# Reading a minibinder's interface with AP-4-A phosphorylase

The target is a bacterial AP-4-A phosphorylase: MNQRPLWAPWRIEYIRGSREEECFICRVLESPPEKSREDLVLFRGEHAMIMLNRFPYNSGHLLVAPRRHVAGYEELDAAEHAEISSLSARAIRILRDVMYPDGFNVGFNLGAAGGAGLESHIHQHIVPRWTGDTNFMPVLGDTRVVPEALESTYDVLKPRFG

The starting minibinder is: MERLRLKQVGQLKRDGDRLVVFAAHDDRILRFVFARKSDGSYRLESVRTPRGEVSAEARLVRSDDRITVEAEIDAALLR

The predicted pose of the binder on its target:
Amino acid sequence: MNQRPLWAPWRIEYIRGSREEECFICRVLESPPEKSREDLVLFRGEHAMIMLNRFPYNSGHLLVAPRRHVAGYEELDAAEHAEISSLSARAIRILRDVMYPDGFNVGFNLGAAGGAGLESHIHQHIVPRWTGDTNFMPVLGDTRVVPEALESTYDVLKPRFG
Amino acid sequence: MERLRLKQVGQLKRDGDRLVVFAAHDDRILRFVFARKSDGSYRLESVRTPRGEVSAEARLVRSDDRITVEAEIDAALLR
């Protein structure tokens, strides 16, 4: 019988030294393309990918990650840096056209002390922001994400990514 | 004026005394900010559109785990 874990895949992010087979990014990259909606994969590039974050700080929160399972920003090669940058710019343009944010937080959380949920596979956060947002920390109190609402977000964004 | 019934997408977010609701309209996602009134009901404070932050008439309709936004918005503001 297939049973889901008692915790979301992100719970594994608290385990230091995570192995590649336990990485949710590697898992969705190895999944067949017909599972992209279930896996929230918006775009697969030659060196990097874009996915919708299942546990967003704000609606429209995207992750841009290298295909290669590496933890360090300094371990990324030139092609990976270039593609992550270009995909991030494309994602920002799409989010502007779809959601009309006032700004963005774009960056990496490196290591547990830097706020990384998954330390073993580096990923860039793209978080849209609106003037007047008072929430400094994500998911405080009354934030709810319903799977169908998350899938609906995916369905609006996916056509823009091709 | 256009009458819209929009399904909530993304996350439902409480931000202080305001409720932030994202809802899909065609190929776009609109951000509605509701203020809580003294009687406990919600009044639309603003909606973010292609033309910026605007006022409109809107209310929240809860159905199971999803919220629907019923709004009247000038169609020109949605372009």
């Amino acid at each position: 019988m297939n049973q889901r874990p008692l915790w979301a895949p992100w719970r594994i992010e608290y385990i230091r030294g995570s192995r590649e087979e336990e990485c949710f990014i590697c898992r969705v990259l190895e999944s067949p393309p017909e599972k992209s909606r279930e896996d929230l994969v918006l775009f697969r590039g030659e060196h990097a990918m874009i996915m919708l974050n299942r546990f967003p700080y704000n609606s429209g929160h995207l992750l841009v990650a290298p295909r290669r399972h590496v933890a360090g920003y300094e371990e990324l090669d030139a092609a990976e840096h270039a593609e992550i940058s270009s995909l991030s710019a494309r994602a920002i343009r799409i989010l502007r056209d779809v959601m009309y944010p006032d700004g963005f937080n774009v960056g990496f959380n490196l290591g547990a002390a830097g706020g990384a949920g998954l330390e073993s596979h580096i990923h860039q956060h793209i978080v849209p922001r609106w003037t007047g947002d008072t929430n400094f920390m994500p998911v405080l109190g009354d934030t709810r994400v319903v799977p169908e609402a998350l899938e609906s977000t995916y369905d609006v964004l996916k056509p823009r990514f091709g | 004026m256009e009458r819209l019934r929009l399904k909530q997408v993304g996350q439902l977010k409480r931000d202080g005394d305001r409720l932030v609701v994202f809802a899909a309209h065609d190929d776009r996602i609109l951000r509605f900010v509701f203020a809580r009134k003294s009687d406990g009901s919600y009044r639309l404070e603003s909606v973010r559109t292609p033309r910026g932050e605007v006022s409109a008439e809107a209310r929240l309709v809860r159905s199971d785990d999803r919220i629907t936004v019923e709004a009247e918005i000038d169609a020109a503001l949605l372009r």

All structures and binding effects here come from computation, not measurement.

## 1. D15Q, R28W and R31K

Do D15Q, R28W and R31K together help, hurt or make no difference? They hurt predicted binding. In the parent, meaning the best design so far, Asp15 hydrogen-bonds to the target's Thr134, Arg28 to its Asp97 and Tyr100, and Arg31 forms a salt bridge with its Asp133. The variant cannot be placed reliably, and no single replacement can be blamed.

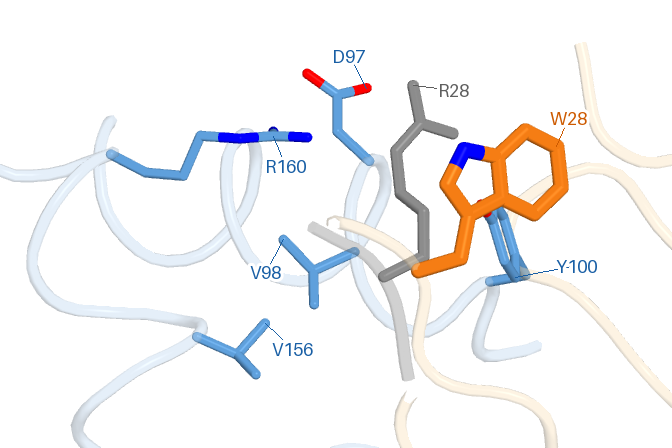
R28W overlaid on the parent's pose near Asp97, Tyr100 and Arg160, with the old side chain gray, the new orange and target residues blue. Dashes in these pictures mark polar contacts in a single prediction; some don't hold up in repeat predictions, and the text doesn't count them.

## 2. Q11E and K13E

Do Q11E and K13E leave affinity intact? Yes, predicted affinity is about the same. On the binder's second strand, Glu11 trades the target's Asn58 and Ser59 for Pro138 and Val146, while Glu13 picks up Ser59 and Phe136. Salt bridges to the target's Asp133 and Asp142 disappear, so gains may offset losses. The parent stays.

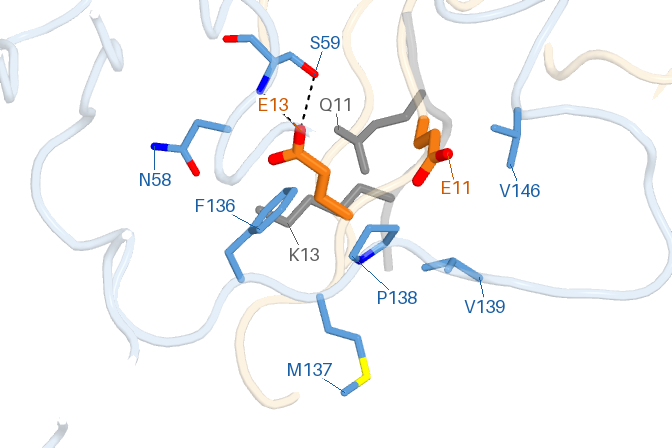
Q11E and K13E near the target's Asn58, Ser59, Phe136 and Pro138.

## 3. Q8R and I29N

Is the Q8R, I29N variant worse at binding than the parent? Yes, it is predicted to be far worse, with no dependable pose. The parent's Gln8 only grazes the target, but Ile29 nestles against the target's Val98, Met99 and Val156. Polar asparagine probably suits that greasy patch poorly, though Arg8 may contribute.

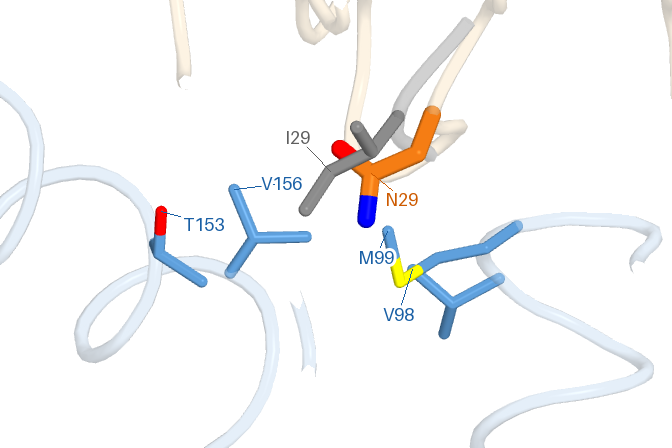
I29N overlaid on the parent's pose beside the target's Val98, Met99 and Val156.

## 4. R14L

Would R14L bind the target less well than the parent? No, about as well in the model. Leucine gives up the binder's salt bridge to the target's Asp142, suggesting that this ion pair is worth little. The parent stays.

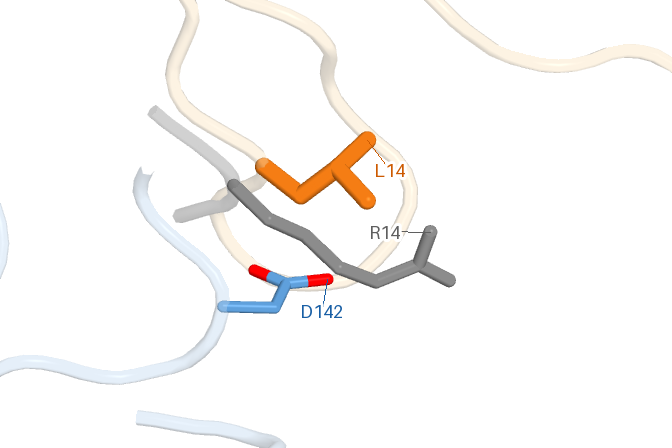
R14L beside the target's Asp142.

## 5. V9Y, L12M and I29R

How should we rate V9Y, L12M and I29R? They hurt predicted binding badly, and the pose becomes uncertain. The parent's Val9 rests on the target's Ser152, and Leu12 pairs backbones with its Arg144. Putting a charge in place of Ile29 is a plausible culprit, though it is not tested alone.

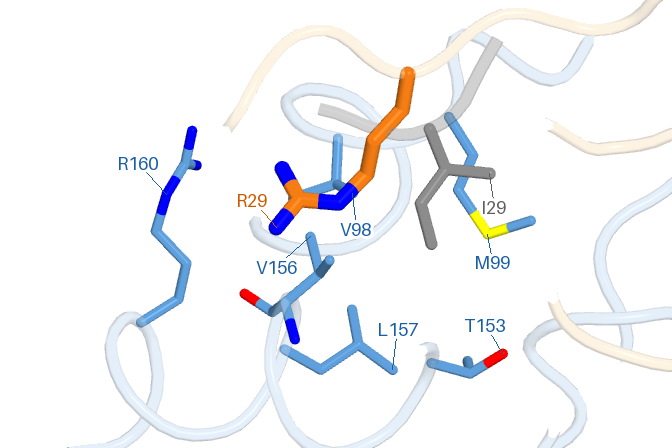
I29R overlaid on the parent's pose near the target's Val98, Met99, Val156 and Arg160.

## 6. G16Q and R28N

Does affinity survive G16Q and R28N? No, predicted affinity drops, and the variant has no trustworthy placement. The binder's Gly16 makes no lasting contact, but its loop may need glycine's flexibility. Asparagine may also be too short to reproduce Arg28's bonds to the target's Asp97 and Tyr100.

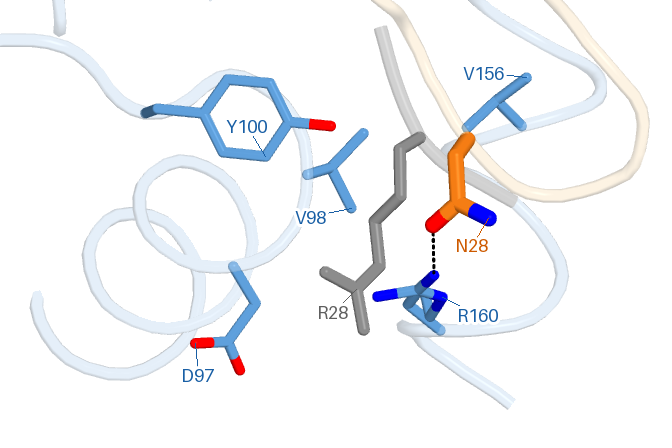
R28N near the target's Asp97, Tyr100 and Arg160.

## 7. V9E and R14L

Is the V9E, R14L variant a worse binder than the parent? No, it is predicted to be better, and becomes the parent. The binder's Glu9 sits near the target's like-charged Glu148, Leu14 brushes its Phe136, and the binder's Ala24 now meets its Ser152. R14L alone was neutral, pointing to V9E or the combination, but the contacts offer no clear explanation.

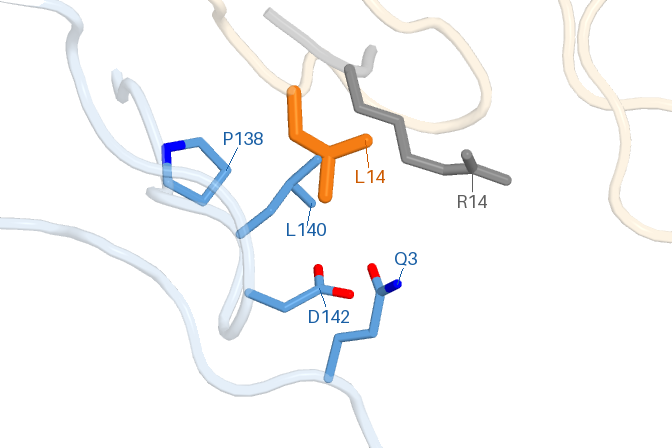
R14L near the target's Pro138, Leu140 and Asp142.

## 8. Q11E and L12A

Would Q11E with L12A bind less well? No, binding is predicted to improve, and both are carried forward. The binder's Glu11 keeps glutamine's hydrogen bond to the target's Ser59 and adds one to Thr153, while Ala12 pairs backbones with the target's Arg144. Carboxylates accept bonds from hydroxyls readily, and alanine may let the backbones approach, but the credit cannot be divided.

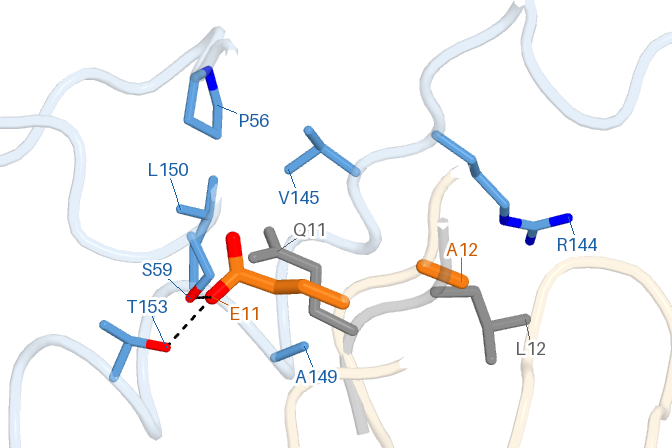
Q11E and L12A near the target's Ser59, Arg144 and Thr153.

## 9. E9A and R62L

Are E9A and R62L helpful, harmful or neutral? Harmful, by prediction. The binder's Ala9 removes a like-charge encounter with the target's Glu148, and binder position 62 has no stable contact either way. The contacts do not account for the decline, and the parent stays.

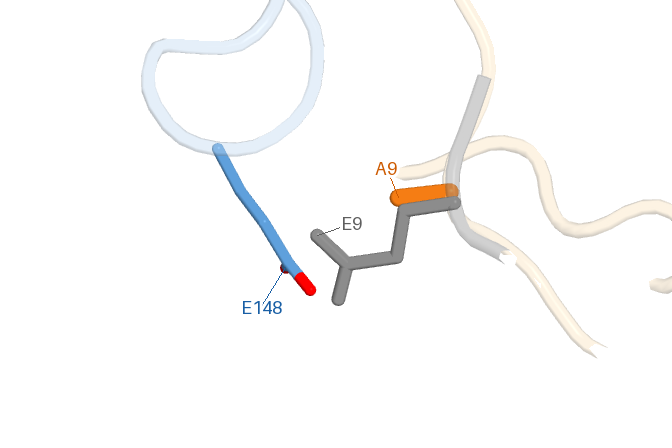
E9A beside the target's Glu148.

## 10. K13F

Does K13F leave affinity unchanged? No, predicted affinity actually increases, giving a new parent. The binder's lysine hydrogen-bonded to the target's Tyr57 and Asn58. Phenylalanine instead lies against the whole loop from Pro56 to Ser59, and against Phe136. Burying a broad ring here is apparently worth more than those polar bonds.

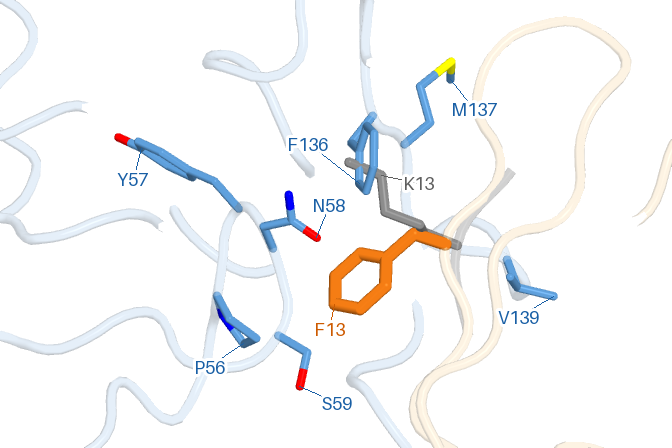
K13F among the target's Pro56, Tyr57, Asn58, Ser59 and Phe136.

## 11. L4P and D65E

Is the L4P, D65E variant worse than the parent? Yes, its predicted binding is weaker. In a binder loop, Glu65 loses aspartate's contact with the target's Leu140. Pro4 lies away from the target, but could disturb the binder's first strand. Either might be responsible.

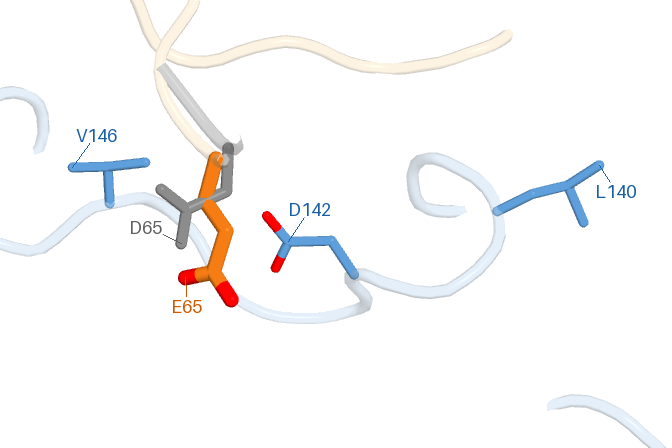
D65E near the target's Leu140, Asp142 and Val146.

## 12. D27L and R66K

Would D27L with R66K bind less well? Yes, far less well in the model. The binder loses salt bridges from Asp27 to the target's Arg160 and from Arg66 to its Glu148. Leu27 manages a backbone hydrogen bond to Arg160, while Lys66, though still positive, finds no regular partner. Both losses may matter.

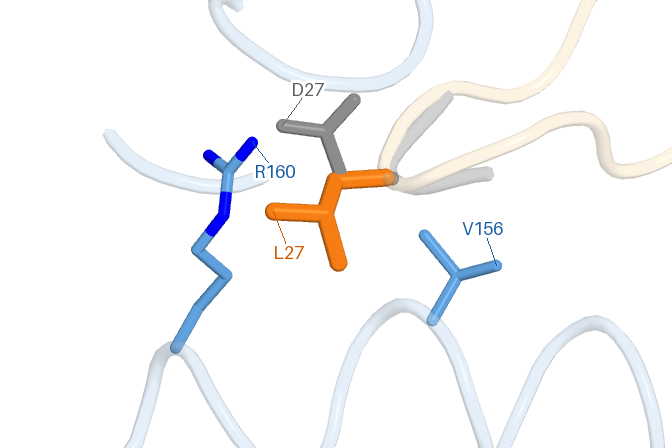
D27L beside the target's Val156 and Arg160.

## 13. P50F and D65N

Do P50F and D65N help or hurt? Neither, as predicted binding hardly moves and the parent stays. The binder's Phe50 leans on the target's Tyr100 as proline did. Asn65 lets go of the target's Leu140, hinting that this contact is dispensable.

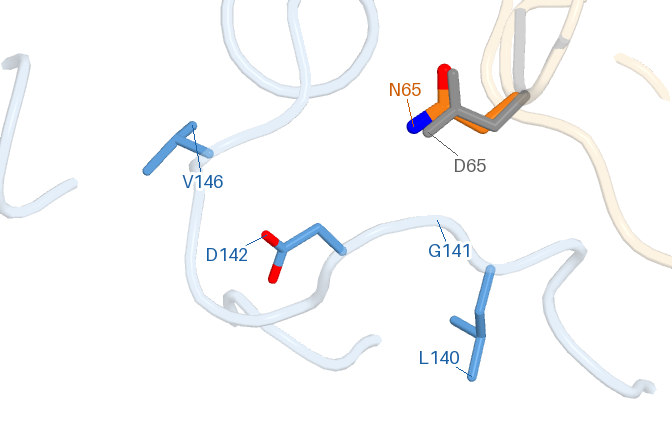
D65N near the target's Leu140 and Asp142.

## 14. E9I, T49V and D64G

Is affinity unchanged by E9I, T49V and D64G? No, it is predicted to rise, and all three enter the parent. The binder's Ile9 removes a negative charge beside the target's Glu148, Val49 skims its Tyr100 as threonine did, and Gly64 stays clear. Charge relief is an incomplete explanation, since Ala9 offered it too. Isoleucine's liking for strands or glycine's for turns may contribute.

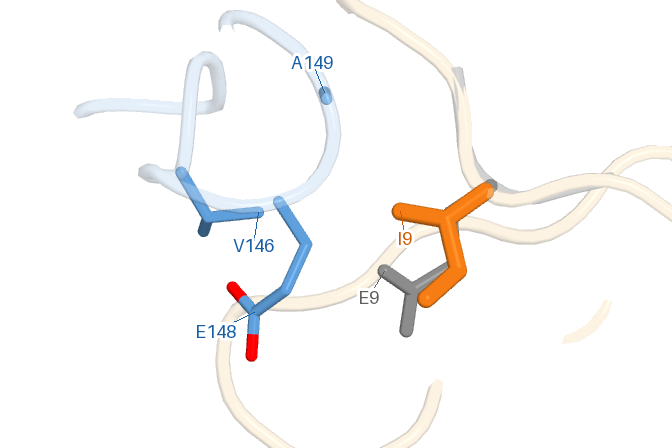
E9I near the target's Val146, Glu148 and Ala149.

## 15. L4P

Is L4P alone worse than the parent? Yes, far worse by prediction. Neither residue holds a contact with the target, yet the binder's Arg31 loses its salt bridge to the target's Asp133. Proline lacks a backbone NH, so it probably distorts the first strand and the sheet that presents the interface.

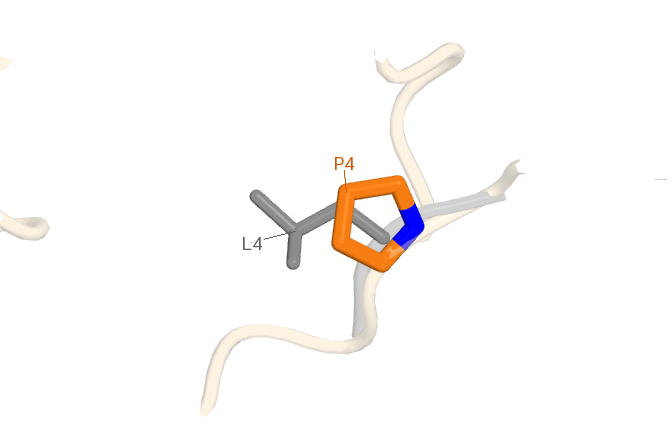
L4P, with no target residue close enough to draw.

## 16. E11L and D27L

Would E11L with D27L bind less well? Yes, predicted binding falls steeply, and no convincing pose emerges. Leucine side chains can supply neither Glu11's hydrogen bonds to the target's Ser59 and Thr153 nor Asp27's salt bridge to its Arg160. Their separate costs are unknown.

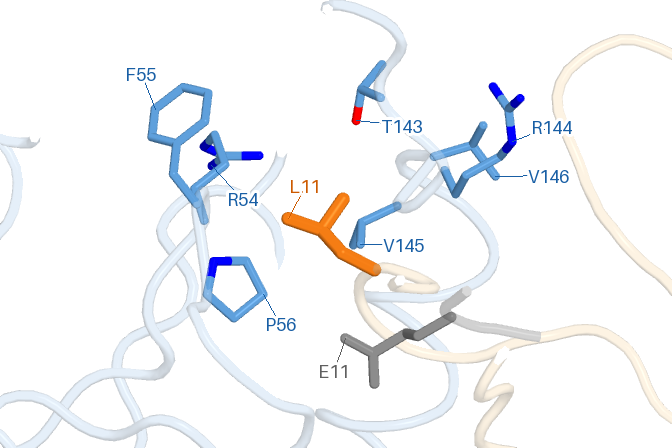
E11L overlaid on the parent's pose near the target's Pro56, Arg144 and Val145.

## 17. E11W, A12Y and D15V

How do E11W, A12Y and D15V rate? They hurt predicted binding greatly, so the parent stays. The binder's Trp11 and Tyr12 touch the target's Pro56 and Arg144 respectively, but hydrogen bonds to its Ser59 and Thr153 vanish, and Val15 forfeits those to its Thr134. The binder's Phe13 also loses much of its contact with the target loop, perhaps crowded out by the new rings.

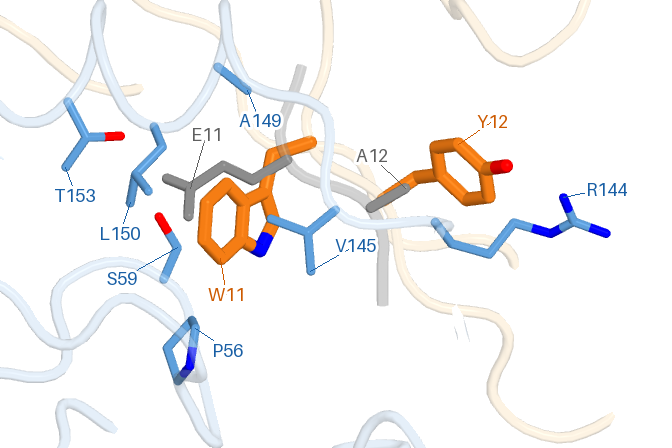
E11W and A12Y near the target's Pro56, Ser59, Arg144 and Thr153.

## What this target wants

The best design is variant 14: MERLRLKQIGEAFLDGDRLVVFAAHDDRILRFVFARKSDGSYRLESVRVPRGEVSAEARLVRSGDRITVEAEIDAALLR

It carries V9I, Q11E, L12A, K13F, R14L, T49V and D64G, has a confidently modelled interface, and is predicted to bind far better than the start.

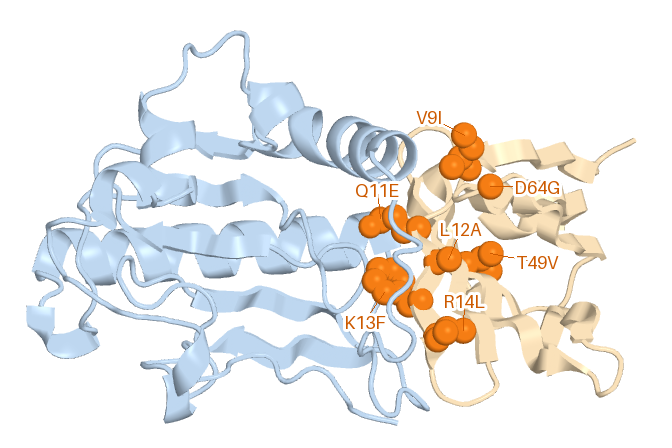
The final complex, with the target pale blue, the binder pale orange and side chains that differ from the start as orange spheres.

The predictions favor an aromatic ring at binder position 13, against the target's Pro56 to Ser59 loop and Phe136. This is the one gain isolated to a single replacement. Less directly, they favor a small residue at binder position 12 and hydrogen-bond acceptors at 11 and 15, facing the target's Ser59, Thr153 and Thr134.

They also favor keeping the binder's hydrophobic Ile29 on the target's Val98, Met99 and Val156, Arg28 on its Tyr100, and the charge pairs from binder Asp27, Arg31 and Arg66 to target Arg160, Asp133 and Glu148. The binder's Phe22 and Arg48 both lie against the target's Trp130, but were never varied. Binder positions 14 and 50 look more forgiving.

The predictions disfavor proline at binder position 4 and, judging from combined replacements, polar residues at 29, bulky rings at 11 and 12, and trading the polar contacts of 11, 15 and 27 for hydrophobic bulk.